# Shaping a minibinder against RecX

Our target was the regulatory protein RecX from a Bacillota bacterium, a member of a family known for regulating the recombinase RecA.

Target sequence: MTRKQNQKNQKPNNPKERAVRLLSYRNYTSAELRERLEREDYSLDEIESAIGWLEEIGYLNDQTTAELWVDHRNRFRPTGIYGLKRELEQKGVDAEIIDAVINTPEEDYDLALKLAKTRLERLKNLPTQKQYQRTAGLLQRRGFSWDVINKVLGSLFNSSLDTDL

The site was mostly helical. On the target, V20, W53, I57 and Y59 formed a hydrophobic patch, bordered by the charged K16, E17, R21 and E56. The surface continued along a helix bearing T64, L68, D71 and H72.

The starting binder had 78 residues and faced this site with its third and fourth helices: MDFEEEFEEALESGDPEAALEAFEKIAANYSPDELRELSKAKEKLILFFLRNADPGQAREFLRRAARLYFAFRRAFLQ

Structure prediction before any mutation:
Amino acid sequence: MTRKQNQKNQKPNNPKERAVRLLSYRNYTSAELRERLEREDYSLDEIESAIGWLEEIGYLNDQTTAELWVDHRNRFRPTGIYGLKRELEQKGVDAEIIDAVINTPEEDYDLALKLAKTRLERLKNLPTQKQYQRTAGLLQRRGFSWDVINKVLGSLFNSSLDTDL
Amino acid sequence: MDFEEEFEEALESGDPEAALEAFEKIAANYSPDELRELSKAKEKLILFFLRNADPGQAREFLRRAARLYFAFRRAFLQ
Repeated sequence: MTRKQNQKNQKPNNPKERAVRLLSYRNYTSAELRERLEREDYSLDEIESAIGWLEEIGYLNDQTTAELWVDHRNRFRPTGIYGLKRELEQKGVDAEIIDAVINTPEEDYDLALKLAKTRLERLKNLPTQKQYQRTAGLLQRRGFSWDVINKVLGSLFNSSLDTDL
Repeated sequence: MDFEEEFEEALESGDPEAALEAFEKIAANYSPDELRELSKAKEKLILFFLRNADPGQAREFLRRAARLYFAFRRAFLQ
């Protein structure tokens, strides 16, 4: 049923110009840009021509966009390896790029440890078991692996025999 | 800033090397509260190359600027 209801003057007939405008105000992966232009009813041939041109001149580059995403997360919202993979997969980034840009296991541990320490300062008024549970929940929501969570919490609570609950 | 005026003159003259050089000066001297203006200049530069430059020349110039683009996209994500 989808019909083009847009009148002229508001949407360029040339998707290259439209794509340049979109990229000027938000980062897109090639998959996200393709999907957006499809929703605006540009033809497949026009869309692929625009994407190919943007990639050729370097204005669209999924490797660099994914690197920027990971850098932003590490700086402003520490996110574990599984969280980063999930977010980049949802953005349509190729698996080879994802594997190349996500954190190493060592970086993942360091980020989780720093995040956990910061959270624990705010939880000092709670019983130790509550501190443990809330910190574990935060790390899990941020997409850290259970192996990393267990190592971080074991280090901070020094109670490996009691950490199972 | 002299660089913004220089950039607009380069765009009007149709000189792609001058436009890229002026854009690089803007990018090197922007402040964080000028991110919207930097994004507008970036859009103008790309549209200029789309509309006015020989395709081979456009590719060469925009590849030279690509690192500048992505460096400033970091700030834009904030």

Every structure and binding outcome here was computed from a model of the interface, and none was measured. Each mutant was built on the best design so far, which I'll call the template, and all changes were in the binder.

## The two contact helices

Let's begin with S39->H, in helix 3, where the serine hydrogen-bonded to the backbone of target S24. The prediction was that this might leave the binder about as potent as the template, which therefore stayed. The histidine could not be placed reliably, but the tie suggested that the serine's bond was dispensable.

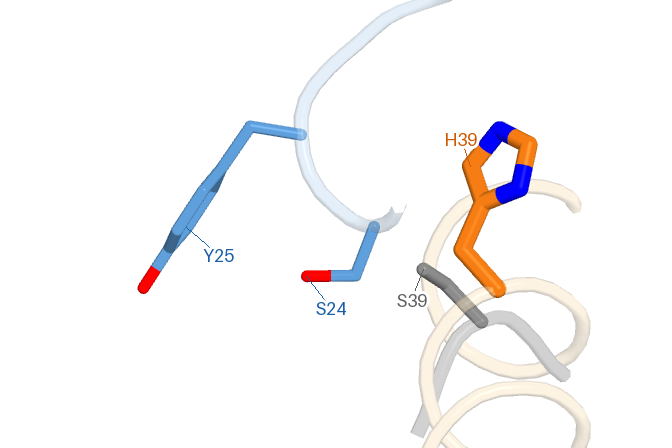
S39->H beside target S24 and Y25, with the old side chain gray, the new one orange and target residues blue. Only one of the repeated predictions is pictured each time, with dashes for its possible hydrogen bonds; the description keeps to bonds found in a majority of the models.

Next came E43->N + F70->S. The glutamate, in helix 3, lay against target V20, R21 and S24 and formed a salt bridge with R21. The phenylalanine, in helix 4, covered target T64 and L68. With both changes made, the template remained the better predicted binder. The mutant's pose was uncertain, and losing either the charge pair or the aromatic cover could have been responsible.

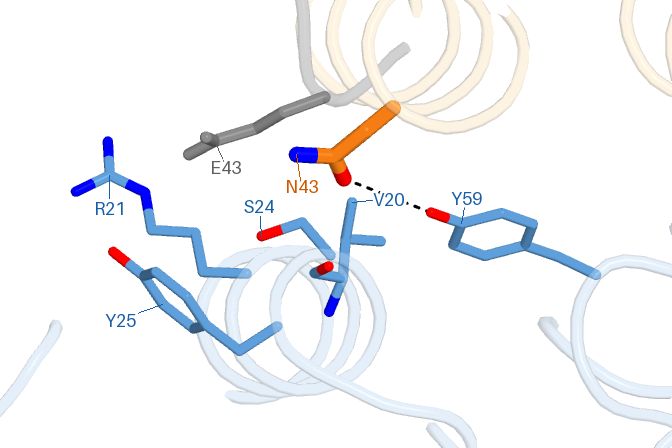
E43->N with target V20, R21, S24, Y25 and Y59.

R73->S replaced a helix 4 arginine that hydrogen-bonded to target N27. This binder was expected to stick about as well as the template, and was set aside. Serine made no lasting contact, so the arginine had apparently contributed little.

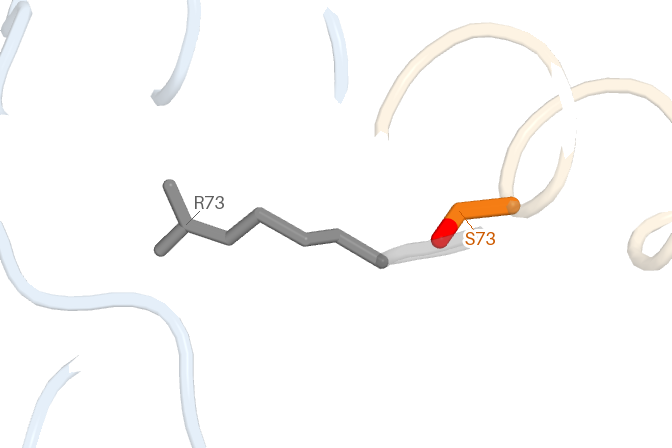
R73->S, with the old binder laid onto the new pose and no target residue close enough to draw.

L50->A shortened a helix 3 leucine that nestled against target K16, E17 and W53. Against the template, it was predicted to leave a poorer binder. No dependable pose emerged, but alanine was probably too short to reach the tryptophan ring and the aliphatic stems of the charged residues.

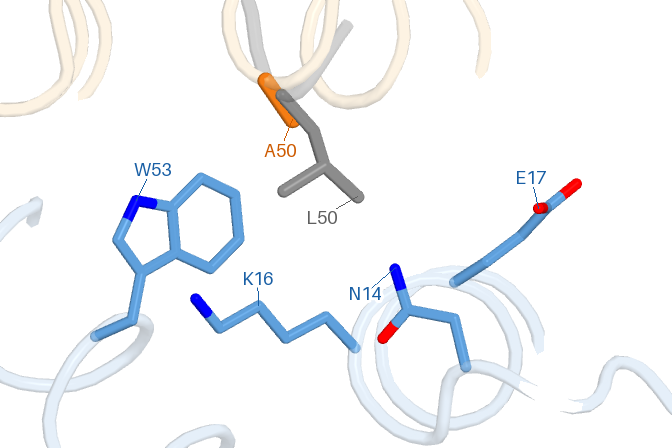
L50->A laid onto the earlier design's pose, with target N14, K16, E17 and W53.

## Helix 3 and a loop outside the site

K42->R exchanged a helix 3 lysine resting on target Y59 for another positive residue. The calculation placed it above the template, and it became the new one. Arginine still rested on Y59, while binder L77 gained contact with target D71. Perhaps the flat guanidinium group suited the aromatic ring better than lysine's tip had.

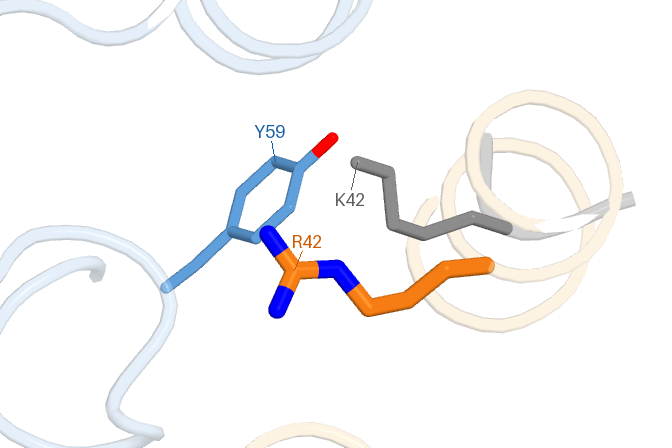
K42->R beside target Y59.

S31->G altered a loop serine with no persistent target contact. Predicted affinity stayed about where it was, and the template was kept. Glycine also stayed clear of the target. Binder F76 lost a backbone hydrogen bond to target R75, and binder L77 left target D71, suggesting that these peripheral contacts mattered little.

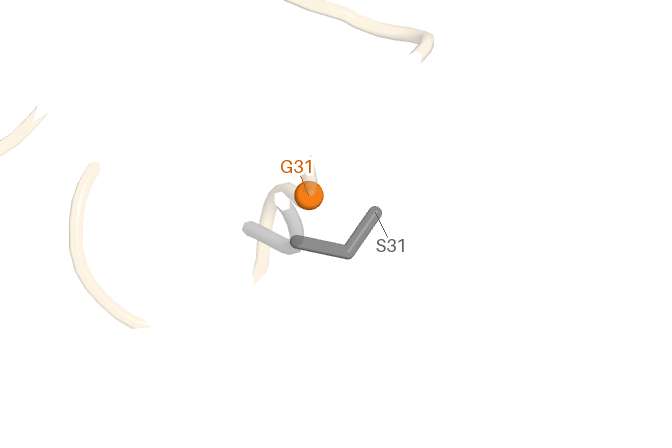
S31->G, with no target residue near enough to draw.

R42->W + E43->I made two neighbors hydrophobic. The arginine had leaned on target Y59, while the glutamate had a salt bridge to target R21 and a hydrogen bond to target S24. The pair seemed likely, in the model, to render the binder less potent than the template. Its geometry was unresolved. Removing those polar interactions was a plausible cost, as was tryptophan's bulk.

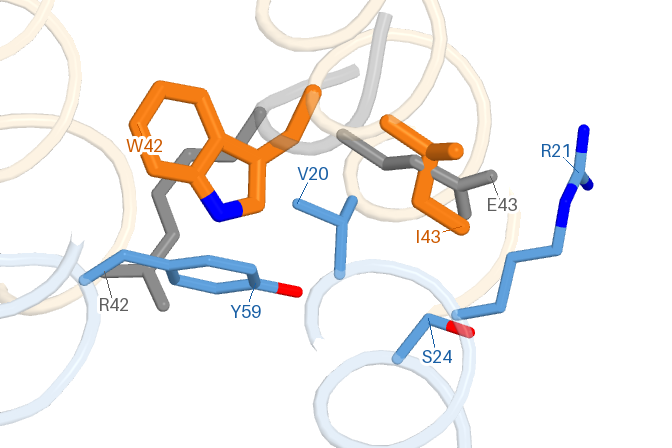
R42->W + E43->I with target V20, R21, S24 and Y59.

L50->T returned to the leucine against target K16, E17 and W53. Once the change was made, the template was still the better computed binder. The new contacts could not be trusted, but threonine, short and partly polar, presumably shared alanine's trouble covering this surface.

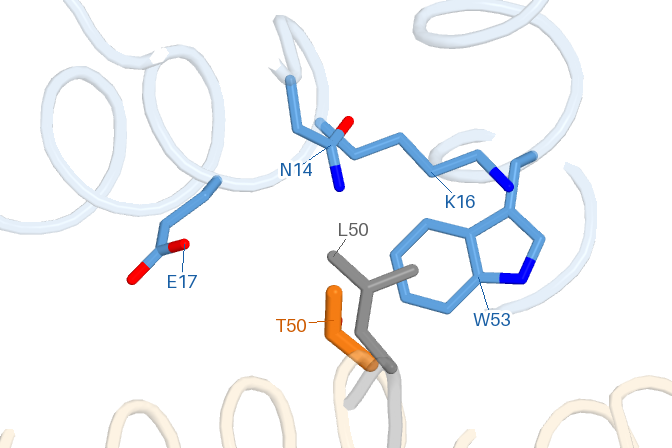
L50->T with target N14, K16, E17 and W53.

L50->W + L77->M put a large ring at that same position and replaced the helix 4 leucine touching target D71. This binder was predicted to stick far worse than the template, and had no well-defined pose. Tryptophan may have overcrowded a spot that fitted leucine, although the methionine's share could not be separated out.

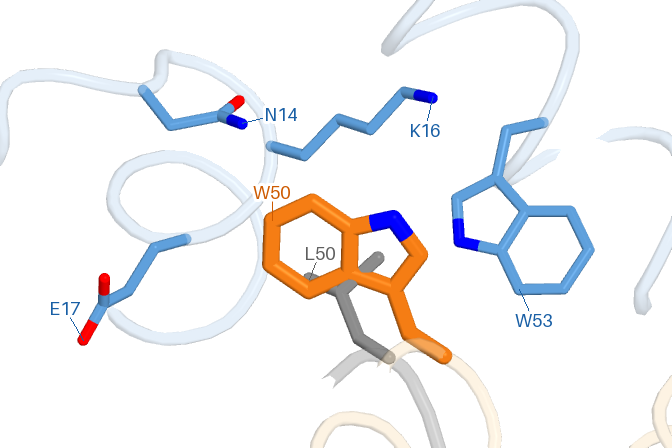
L50->W with target N14, K16, E17 and W53.

## The polar rim

R51->T + R63->L removed two arginines. Binder R51, in helix 3, formed a salt bridge with target E17 but sat near the like-charged target R21. Binder R63, in helix 4, touched target E56 and I57 and hydrogen-bonded to the E56 backbone. Compared with the template, the pair was predicted to give a poorer binder. With no reliable structure, I could only infer that the lost interactions outweighed any relief from repulsion.

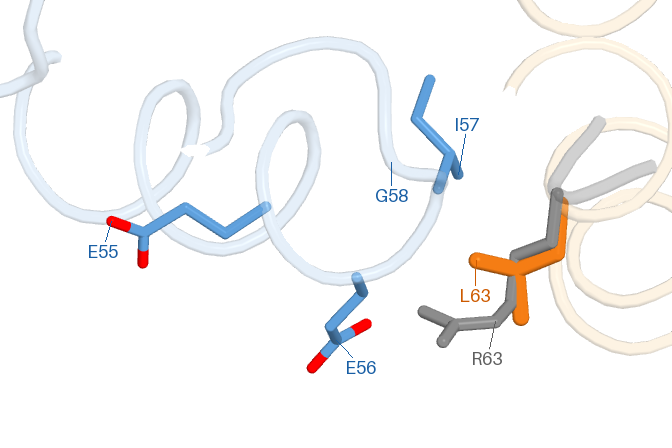
R63->L with target E55, E56, I57 and G58.

R73->Q revisited an arginine that, in this template, lay against target L68. Modelling ranked the mutant above the template, so Q73 was carried forward with R42. Glutamine kept the L68 contact and hydrogen-bonded to target N27. Its length and amide apparently let it do both, whereas arginine had managed one at a time and serine neither.

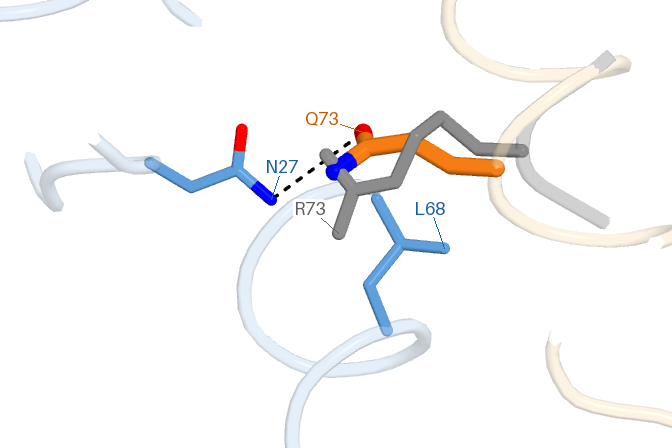
R73->Q with target N27 and L68.

## Around the hydrophobic patch

A65->G removed a methyl group in helix 4 that only grazed target Y59. Predicted affinity fell far below the template's. Glycine held no contact, and the binder shifted. Its R59 took over from its R63 at target I57 and the E56 backbone, its A66 left target G58, and its R74 approached the like-charged target R75. Glycine's flexibility may have loosened the helix that positioned these residues.

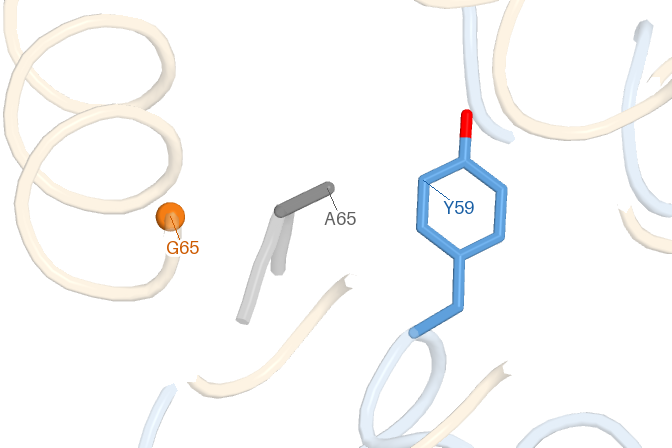
A65->G beside target Y59.

E43->I + A66->V replaced the glutamate that engaged target R21 and S24, along with a helix 4 alanine tucked against target G58 and Y59. The computation suggested that this might make the binder far less potent than the template. No convincing pose was found. Isoleucine could not supply a salt bridge and valine might have crowded the target loop, but neither change was tested alone.

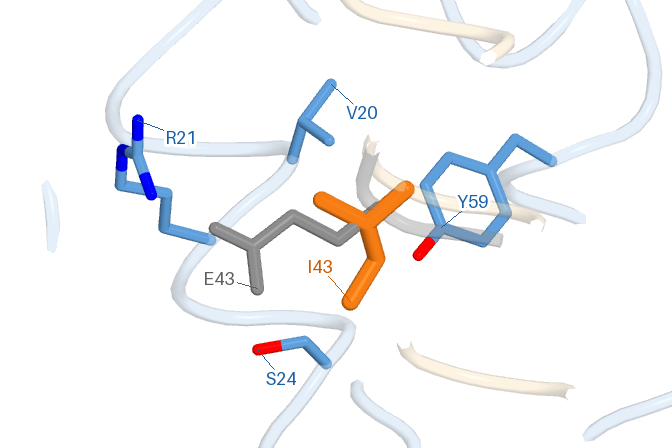
E43->I with target V20, R21, S24 and Y59.

L62->M changed a helix 4 leucine that sat on target I57. With methionine in place, the template was roughly matched as a predicted binder, and it was retained. Methionine reached target W53 as well as I57, but binder A66 lost target G58, and binder F76 lost its backbone bond to target R75. The gain and losses may have cancelled.

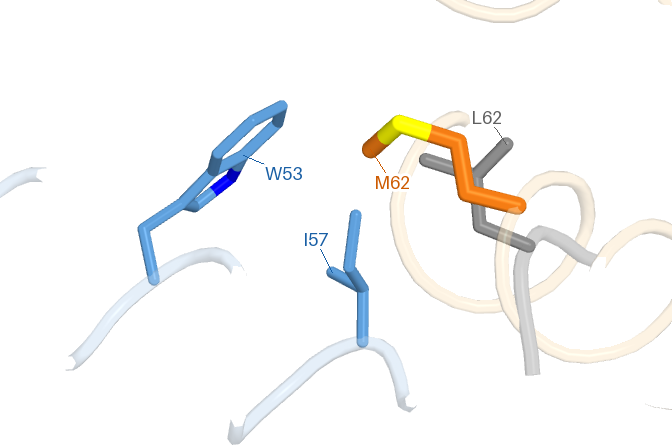
L62->M with target W53 and I57.

I46->T + R74->K involved both helices. The helix 3 isoleucine pressed on target V20, W53 and Y59, and the helix 4 arginine formed salt bridges with target E67 and D71. This binder was predicted to stick far better than the template, and replaced it.

Threonine gave up W53 but kept V20 and Y59, adding a hydrogen bond to the tyrosine. Lysine kept the D71 bridge and settled against target L68. Binder L62 now reached target W53 and Y59, and binder R59 reached target I57. The smaller threonine may have let helix 4 close in, although neither change could be credited alone.

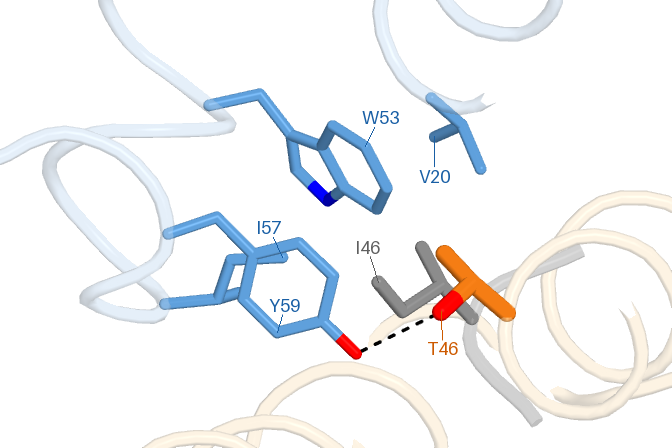
I46->T with target V20, W53, I57 and Y59.

## The whole interface

The best design carried K42->R + I46->T + R73->Q + R74->K. Its interface was modelled with confidence, and it was predicted to bind far better than the start.

Final sequence: MDFEEEFEEALESGDPEAALEAFEKIAANYSPDELRELSKAREKLTLFFLRNADPGQAREFLRRAARLYFAFQKAFLQ

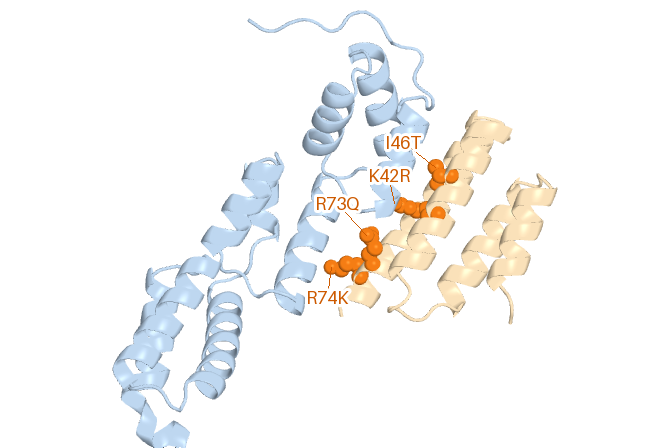
The final complex, with the target pale blue, the binder pale orange and side chains that differ from the start as orange spheres.

So what did this target want? On binder helix 3, the predictions favored arginine at 42 against target Y59 and a medium-sized hydrophobe, leucine, at 50 against target W53. Paired changes also pointed to glutamate at 43 for target R21 and a small hydrogen-bonding threonine at 46 for target Y59.

On binder helix 4, they favored glutamine at 73 for target N27 and L68, and accepted leucine or methionine at 62. Support for binder R51, R63, A66, F70 and K74 came only from pairs, but fitted a pattern of positive charges near target acids, a small residue against the target's G58 loop, and hydrophobic cover over its L68.

The predictions argued against shrinking binder L50, placing glycine at 65 and, less directly, removing the charge at 43 or putting tryptophan at 42 or 50.